Student: The target is an SH3 domain-containing protein from Mammaliicoccus, possibly just one domain of it, and the binder is a 71-residue minibinder.

Target sequence: MWFIRPTFNNNSTSGWQQNQYGTWYKTESARFTSSTTIIKRYDGPFRSMPQAGSITSGQSVRYDEVCLQDGHVWIGYTDSKGKRTYIPIRTWNGVNPPNHGVGSLWGTIS

Starting binder: MSDEELLRALEESYRNQLRLFRKFLRAGRANAGRMSPRQRRLHRAQYFGFKYQLRNYRRQIREARRRLAAQ

Structure prediction before any mutation:
């Protein structure tokens, strides 16, 4: 609930929307395969959120959400326990979309 | 994007994030007595997320200003 896209957020840019926590998000369905070990987070795309384990090199997840927050691009998905889980997959320069800058991907997207 | 354009974009993004942080703090105060323990933990985590992001903006803007001043 705290991380549901708020209906009152009208800041939409090239398919991106922004919620009350400053998170830019949009729907995207794809598979991410990690090339390194990355700590996953529950409930929101912040490194201050509770750890949800890690994804290790060669492991894949299917995701349905992309976020810009906390200096990163994050993917989001629902895990096997029904919990929203977020993985940072590259850096984000903090500039609002669509002209935002991103770093190298820590894996592949297929 | 030029260094000048990047600085302007960072400043705009920072002002927007600061506005949202102020709203977040107001909402937190208004709801303080009505949060469950889980909601309080999530609110605290989001609070630190805001703090870290705003600190990063200030650092990036300072660095961009230094690069422009060195030209």
């Amino acid at each position: 609930m705290w991380f549901i896209r708020p209906t009152f957020n009208n800041n939409s840019t090239s398919g991106w929307q922004q919620n009350q926590y400053g998170t830019w998000y949009k729907t995207e369905s794809a598979r991410f395969t990690s090339s390194t070990t990355i700590i996953k987070r529950y409930d929101g795309p912040f490194r201050s959120m509770p750890q949800a384990g890690s994804i290790t090199s060669g492991q894949s997840v299917r995701y349905d959400e992309v976020c810009l927050q906390d200096g990163h691009v994050w993917i989001g998905y629902t895990d096997s326990k029904g919990k929203r889980t977020y993985i940072p997959i590259r850096t984000w320069n903090g500039v609002n979309p669509p002209n935002h800058g991103v770093g190298s991907l820590w894996g592949t997207i297929s | 994007m030029s260094d000048e354009e990047l600085l302007r974009a960072l400043e705009e993004s920072y002002r927007n994030q600061l506005r949202l942080f102020r709203k977040f703090l107001r909402a937190g105060r208004a709801n303080a007595g009505r949060m469950s323990p889980r909601q309080r933990r999530l609110h605290r985590a989001q609070y630190f997320g805001f703090k870290y992001q705003l600190r990063n903006y200030r650092r990036q803007i300072r660095e961009a200003r230094r690069r422009l001043a060195a030209q």

Where do they meet?

Tutor: Nothing here is measured in a lab: the structures come from a prediction model, and each effect is judged by how that model rates the interface. The site on the target is mostly loops, including Tyr21, the stretch from Asp43 to Pro50, Asp70, and Trp92 to Asn96, with a few strand residues such as Gln18 and Gln69.

The binder uses two helices. On the first, Ser13 hydrogen-bonds to the target's Gly94 and Asn96, Asn16 bonds to its Gln18, and Phe24 rests against its Tyr21. On the second, Arg38 forms a salt bridge with the target's Asp43, and Tyr57 bonds to its Gly94 backbone. Each variant is compared with the parent sequence, meaning the best design so far.

Student: What happens with N16S+A45K?

Tutor: Computed binding goes down. On the first helix, the shorter Ser16 loses the hydrogen bond to the target's Gln18. On the second, Lys45 keeps a backbone bond to the target's Ser48 but now lies against Met49 and Pro50. Binder Ser13 and Leu42 also lose contacts, so the cost may be spread around.

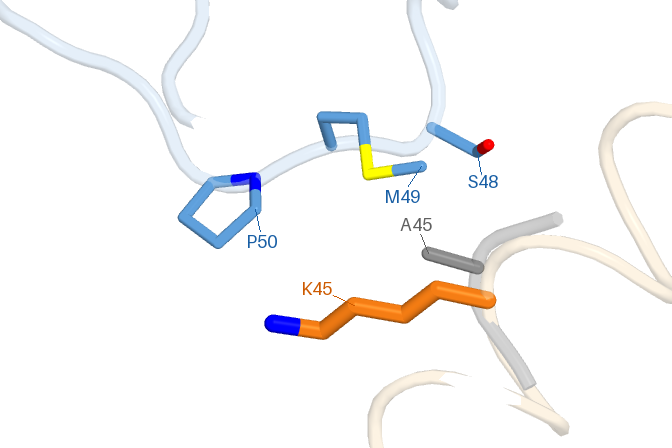
A45K is shown near target Ser48, Met49 and Pro50, with the old side chain gray, the new one orange and the target's residues blue. Dashes in these pictures mark polar contacts in a single prediction; the text goes by what most predictions agree on, which may be fewer bonds.

Student: And L6I+N16R+Y52K?

Tutor: This is expected to be a much weaker binder. Ile6 gives up leucine's faint contact with the target's Asn93 and Val95. Arg16 keeps the bond to target Gln18 and adds packing against Trp24, while Lys52, like the tyrosine, only grazes target Asp70. These contacts don't explain so large a drop.

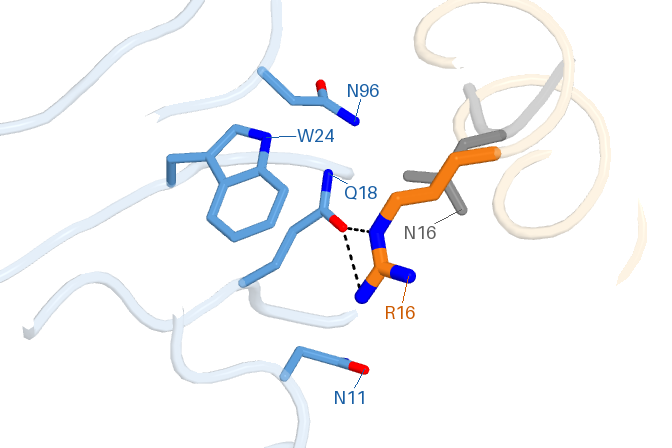
N16R is shown with target Asn11, Gln18, Trp24 and Asn96.

Student: How does L10N+S13A+R38K fare?

Tutor: It is predicted to be very harmful, and the model cannot place the binder reliably. Asn10 puts a polar group where leucine met the target's Val95, and Ala13 lacks the hydroxyl available for bonding near its Gly94 and Asn96. Lys38 keeps the charge that paired with target Asp43, with less reach. Any of these could matter.

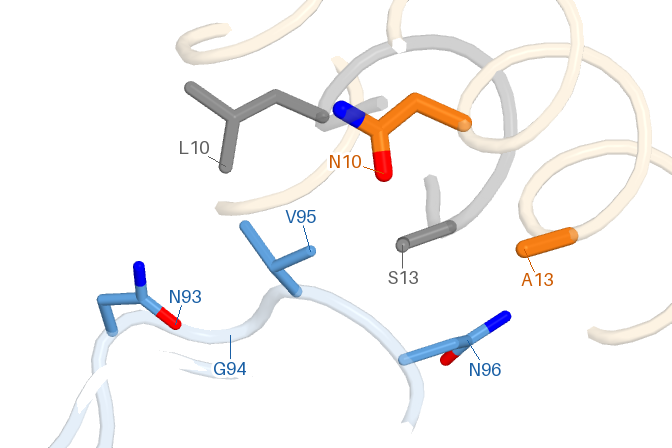
S13A and L10N are shown with target Asn93, Gly94, Val95 and Asn96.

Student: What about L10F+N16H+F50Y?

Tutor: Computed binding falls sharply, again with no trustworthy placement. The original residues met the target's Val95, Gln18 and Tyr21, respectively. Every replacement is larger, so crowding is plausible, but there are no reliable new contacts to check.

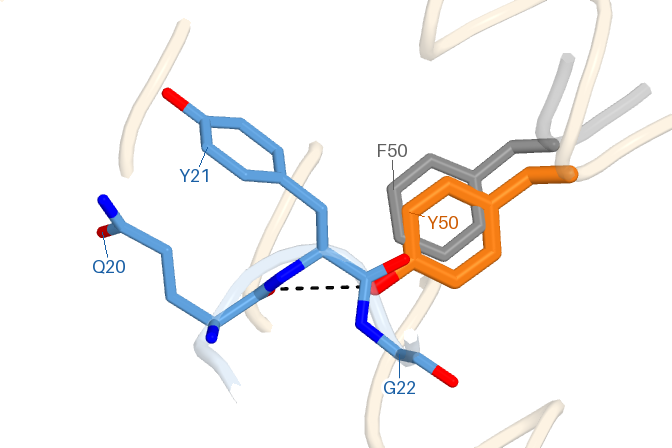
F50Y is shown with target Gln20, Tyr21 and Gly22.

Student: What does L6I+S13V do?

Tutor: It gives what is expected to be a far weaker binder, with an uncertain position on the target. Valine replaces a small hydrogen-bonding side chain with a branched, nonpolar one beside the target's Gly94 and Asn96. That looks a poor match, though L6I may contribute too.

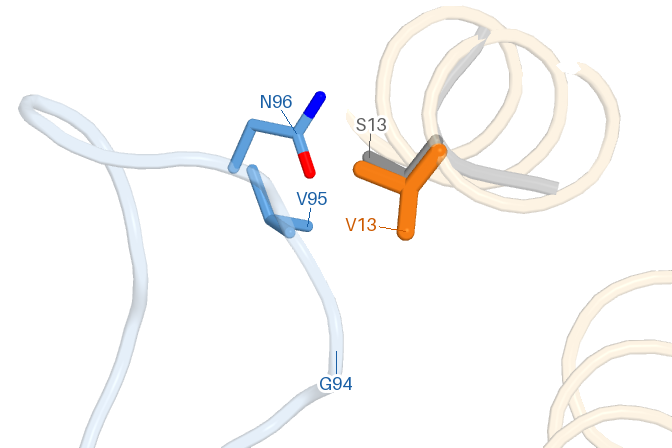
S13V is shown with target Gly94, Val95 and Asn96, with the variant laid onto the earlier design's pose.

Student: And Q46A+Q53R, both on the second helix?

Tutor: The pair is predicted to be harmless, with no real gain. Ala46 keeps contact with the target's Tyr21 but lets go of its Met49. Gln53 was only lightly engaged, whereas Arg53 bonds to target Asn96 and the Gly22 and Gly94 backbones, and lies against Trp92. However, the binder shifts and its first helix loses contacts, including Asn16's bond, perhaps offsetting the gains.

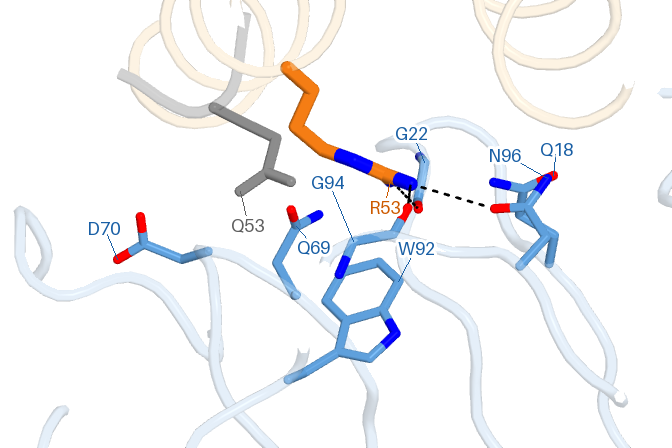
Q53R is shown with target Gly22, Trp92, Gly94 and Asn96 among its neighbors.

Student: What is the result of A9S+L42Y?

Tutor: Computed binding goes down. Ser9 loses alanine's contact with the target's Val95. Tyr42 adds a hydrogen bond to target Asp43 and reaches Met49 and Pro50, but binder Ser13 loses its bonds to the target backbone. Gains on one helix may come at the other's expense.

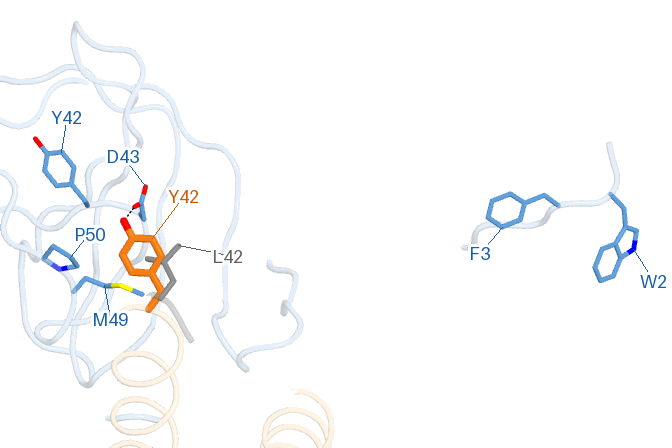
L42Y is shown with nearby target residues including Asp43, Met49 and Pro50.

Student: How about L6I+Q17N?

Tutor: A much weaker binder is expected. Both positions are on the fringe: Ile6 has no lasting contact, and Asn17 brushes the target's Gln18, Tyr21 and Gly22 as glutamine did. Binder Ser13 loses its bond to the target's Asn96 backbone, but that hardly explains the size of the drop. All the L6I variants so far fare badly, making it a suspect, though it never appears alone.

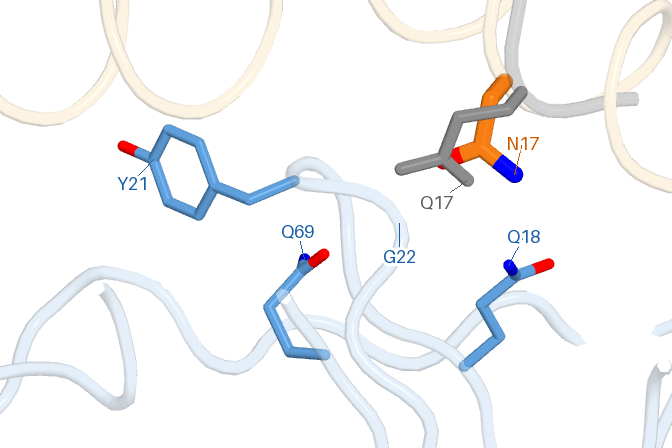
Q17N is shown with target Gln18, Tyr21, Gly22 and Gln69.

Student: What comes of A45L+F48W+Q53E?

Tutor: The combination is predicted to be very harmful. Leu45 loses the backbone bond to the target's Ser48, which Trp48 only skims, as phenylalanine did. Glu53 bonds to the backbone of target Asp70 but brings two negative charges together. Binder Arg38 also loses its salt bridge. Repulsion and that lost pairing are both plausible causes.

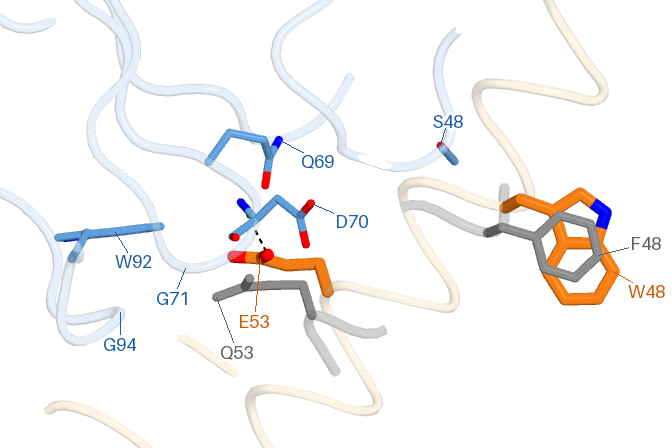
Q53E and F48W are shown with target Ser48, Gln69, Asp70 and Trp92 among their neighbors.

Student: And Q46A+Q60M?

Tutor: Computed binding goes up greatly, and this becomes the parent sequence. Ala46 again keeps the target's Tyr21 and releases its Met49. Met60 trades a hydrogen bond to the target's Asn93 backbone for nonpolar contact with Val95, which binder Ala9 and Leu10 leave. The binder shifts, with Gln17 now bonding to target Asn96 and Arg41 meeting target Met49. Q46A brought no gain alongside Q53R, so methionine may be important, but neither substitution is isolated.

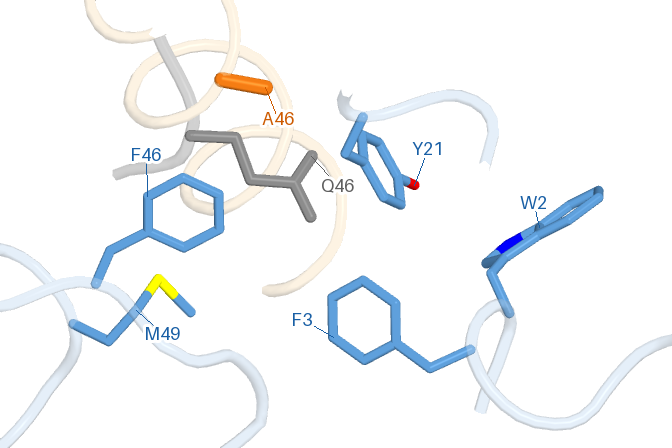
Q46A is shown with target Trp2, Phe3, Tyr21, Phe46 and Met49.

Student: On that parent, what does L42D+Q53N do?

Tutor: It is expected to make a much weaker binder. Leu42 was nestled against the target's Tyr21, Phe46 and Met49. Aspartate abandons that hydrophobic patch and puts a negative charge near target Asp43, probably a double penalty. Asn53 swaps bonds to the target's Gly94 and Asn96 for one to Gln69, and the binder moves again.

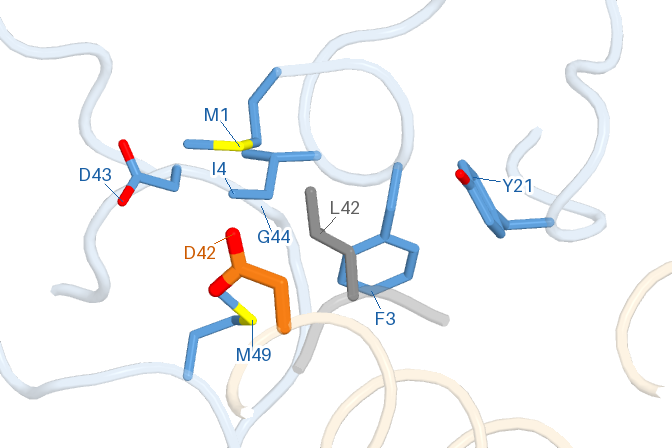
L42D is shown with nearby target residues including Tyr21, Asp43 and Met49.

Student: What about R41Q+A46S+Y57F?

Tutor: Computed binding drops steeply. Gln41 keeps arginine's contacts with the target's Met49 and Pro50 but lacks its charge. Ser46 places a hydroxyl against the target's Tyr21 and Phe46 rings. Phe57, without tyrosine's hydroxyl, loses the bond to the target's Asn96 backbone, and binder Gln17 and Gln53 also release Asn96. Losing that network may be part of the cost.

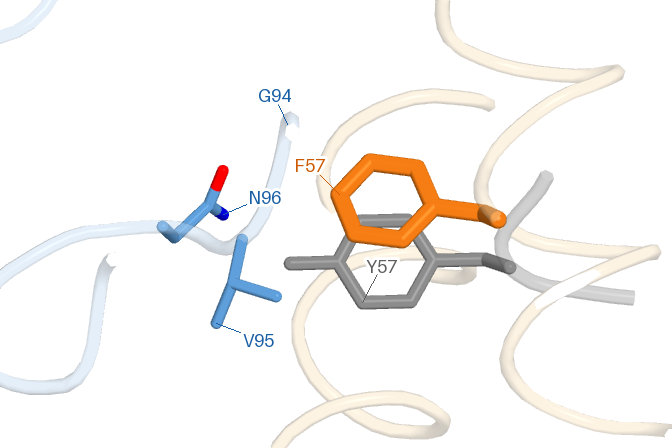
Y57F is shown with target Gly94, Val95 and Asn96.

Student: How does Q17N+G28A+G49A fare?

Tutor: It is predicted to be helpful, and all three substitutions join the parent sequence. Asn17 gives up bonds to the target's Gln18 and Asn96, and Ala28 stays clear of the target. Ala49 adds a methyl group against target Phe46, where glycine made no lasting contact. The binder resettles: Leu10 regains target Val95 and Ser13 bonds to Asn96, while Gln53 and Tyr57 lose bonds there.

Alanine also favors helices more than glycine does, so packing and helix stability could both contribute. Evidently Q17N can be tolerated, at least in this setting.

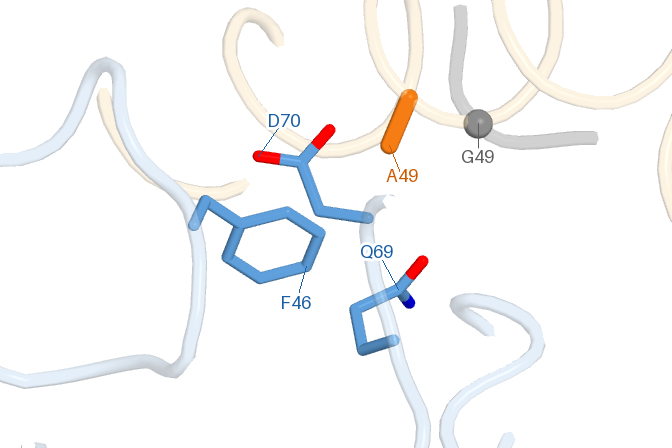
G49A is shown with target Phe46, Gln69 and Asp70.

Student: And F24N+A49G?

Tutor: Computed binding goes down a long way. Asn24 only brushes the target's Tyr21, where phenylalanine offered a broad nonpolar face. Gly49 loses target Phe46, and binder Ala45 and Ala46 lose contacts too. This suggests the aromatic patch needs covering, though the two substitutions can't be separated.

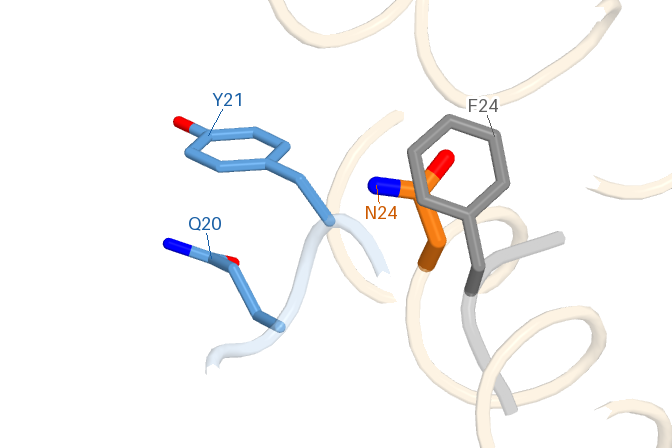
F24N is shown with target Gln20 and Tyr21.

Student: What happens with E12L+R19E+A49S?

Tutor: A weaker binder is expected. Leu12 and Glu19 lose faint first-helix contacts with the target's Asn96 and Asn9, respectively. Ser49 keeps target Phe46 and adds a bond to Gln69, but binder Asn16 loses its bond to target Gln18. The new bond apparently doesn't compensate for the other changes.

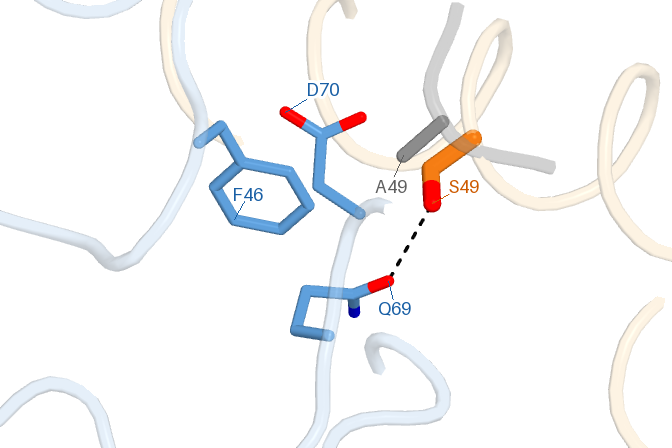
A49S is shown with target Phe46, Gln69 and Asp70.

Student: How about R38W+L42R?

Tutor: That is predicted to be very harmful. Trp38 lies against the target's Asp43 and Pro50 but cannot form a salt bridge. Arg42 takes over the pairing with Asp43 while still touching target Met49. Since a bridge survives, the contacts explain little, though the charge's position or the added bulk may matter.

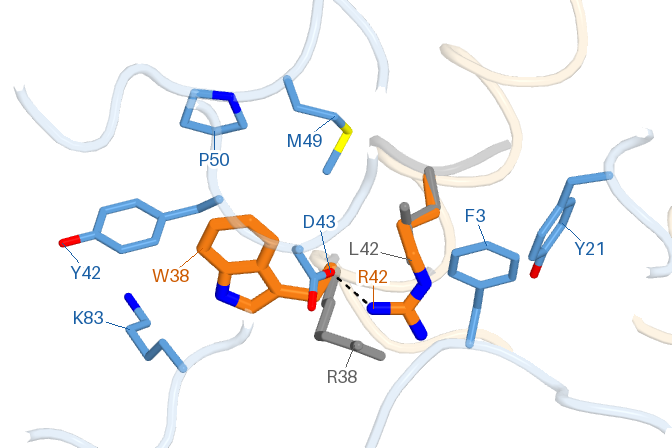
L42R and R38W are shown with nearby target residues including Asp43, Met49 and Pro50.

Student: And R38H+R41K+L42A?

Tutor: Computed binding falls heavily. His38, shorter and mostly uncharged, loses the target's Asp43. Lys41 keeps target Pro50 but loses Met49, which Ala42 scarcely reaches. This end of the second helix seems to lose both its charge pairing and its nonpolar grip.

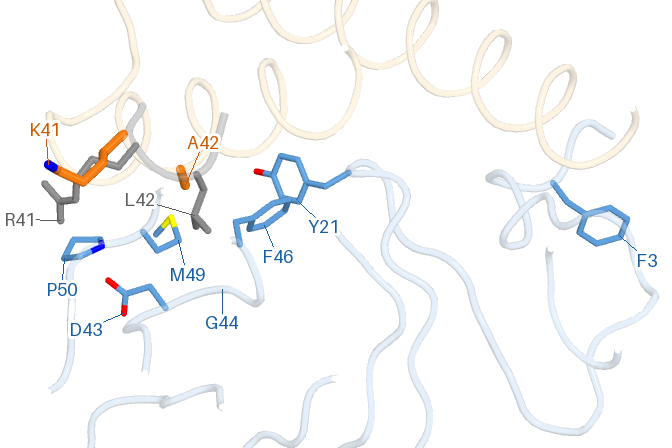
L42A and R41K are shown with nearby target residues including Asp43, Phe46, Met49 and Pro50.

Student: What does L6F+L20I+N56F do?

Tutor: It is predicted to be harmless, with computed binding about level, so the parent sequence stays. Phe6 remains peripheral, Ile20 moves from the target's Gln18 to its Asn10, and Phe56 settles against target Asn93. Binder His43 loses target Tyr21. These look like even trades at the interface's edge.

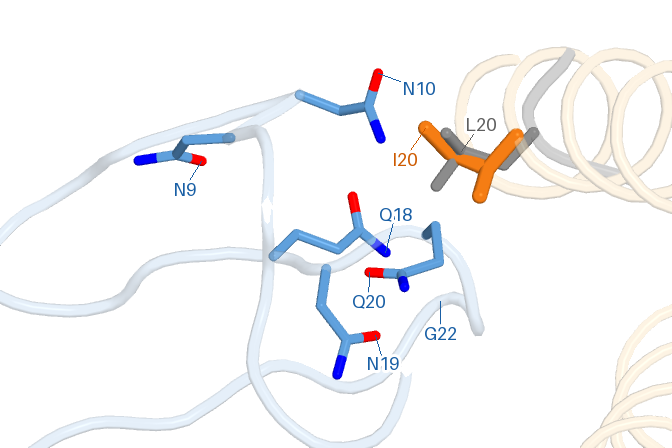
L20I is shown with nearby target residues including Asn10, Gln18 and Gln20.

Student: Which design is best overall?

Tutor: The one carrying Q17N+G28A+Q46A+G49A+Q60M. It is expected to be a far stronger binder than the start, and its interface is predicted with confidence. In it, Met60 rests against the target's Asn93, and Tyr57 again bonds to the target's Gly94 backbone.

Final binder: MSDEELLRALEESYRNNLRLFRKFLRAARANAGRMSPRQRRLHRAAYFAFKYQLRNYRRMIREARRRLAAQ

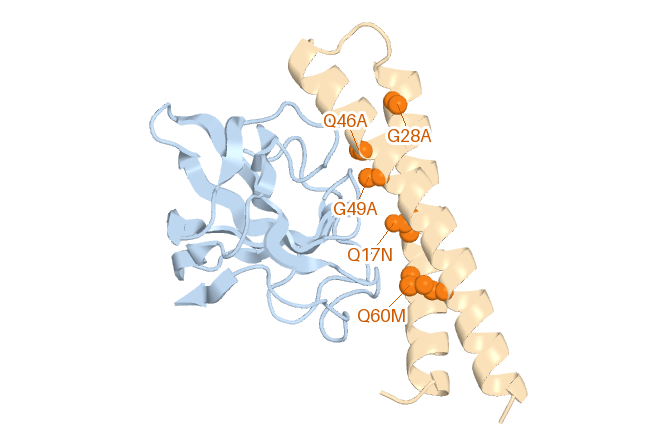
The whole final complex is shown with the target pale blue, the binder pale orange and the side chains that differ from the start as orange spheres.

Student: So what does this target want from a binder?

Tutor: The predictions favor nonpolar cover for the target's Tyr21, Phe46 and Met49: aromatic rings at binder positions 24 and 50, leucine at 42, and small alanines at 45, 46 and 49. They favor Arg38 pairing with target Asp43, and Arg41 lying along target Met49 and Pro50. At the target's Asn93 to Asn96 loop, they favor nonpolar Leu10 and Met60 together with the hydroxyl-bearing Ser13 and Tyr57, while binder Asn16 bonds to target Gln18.

They disfavor acidic side chains beside the target's Asp43 or Asp70, polar replacements against its aromatic patch, and possibly isoleucine at binder position 6. An extra contact is not enough if others are lost. Because the substitutions always come in groups, these preferences are inferences from the modelled interfaces.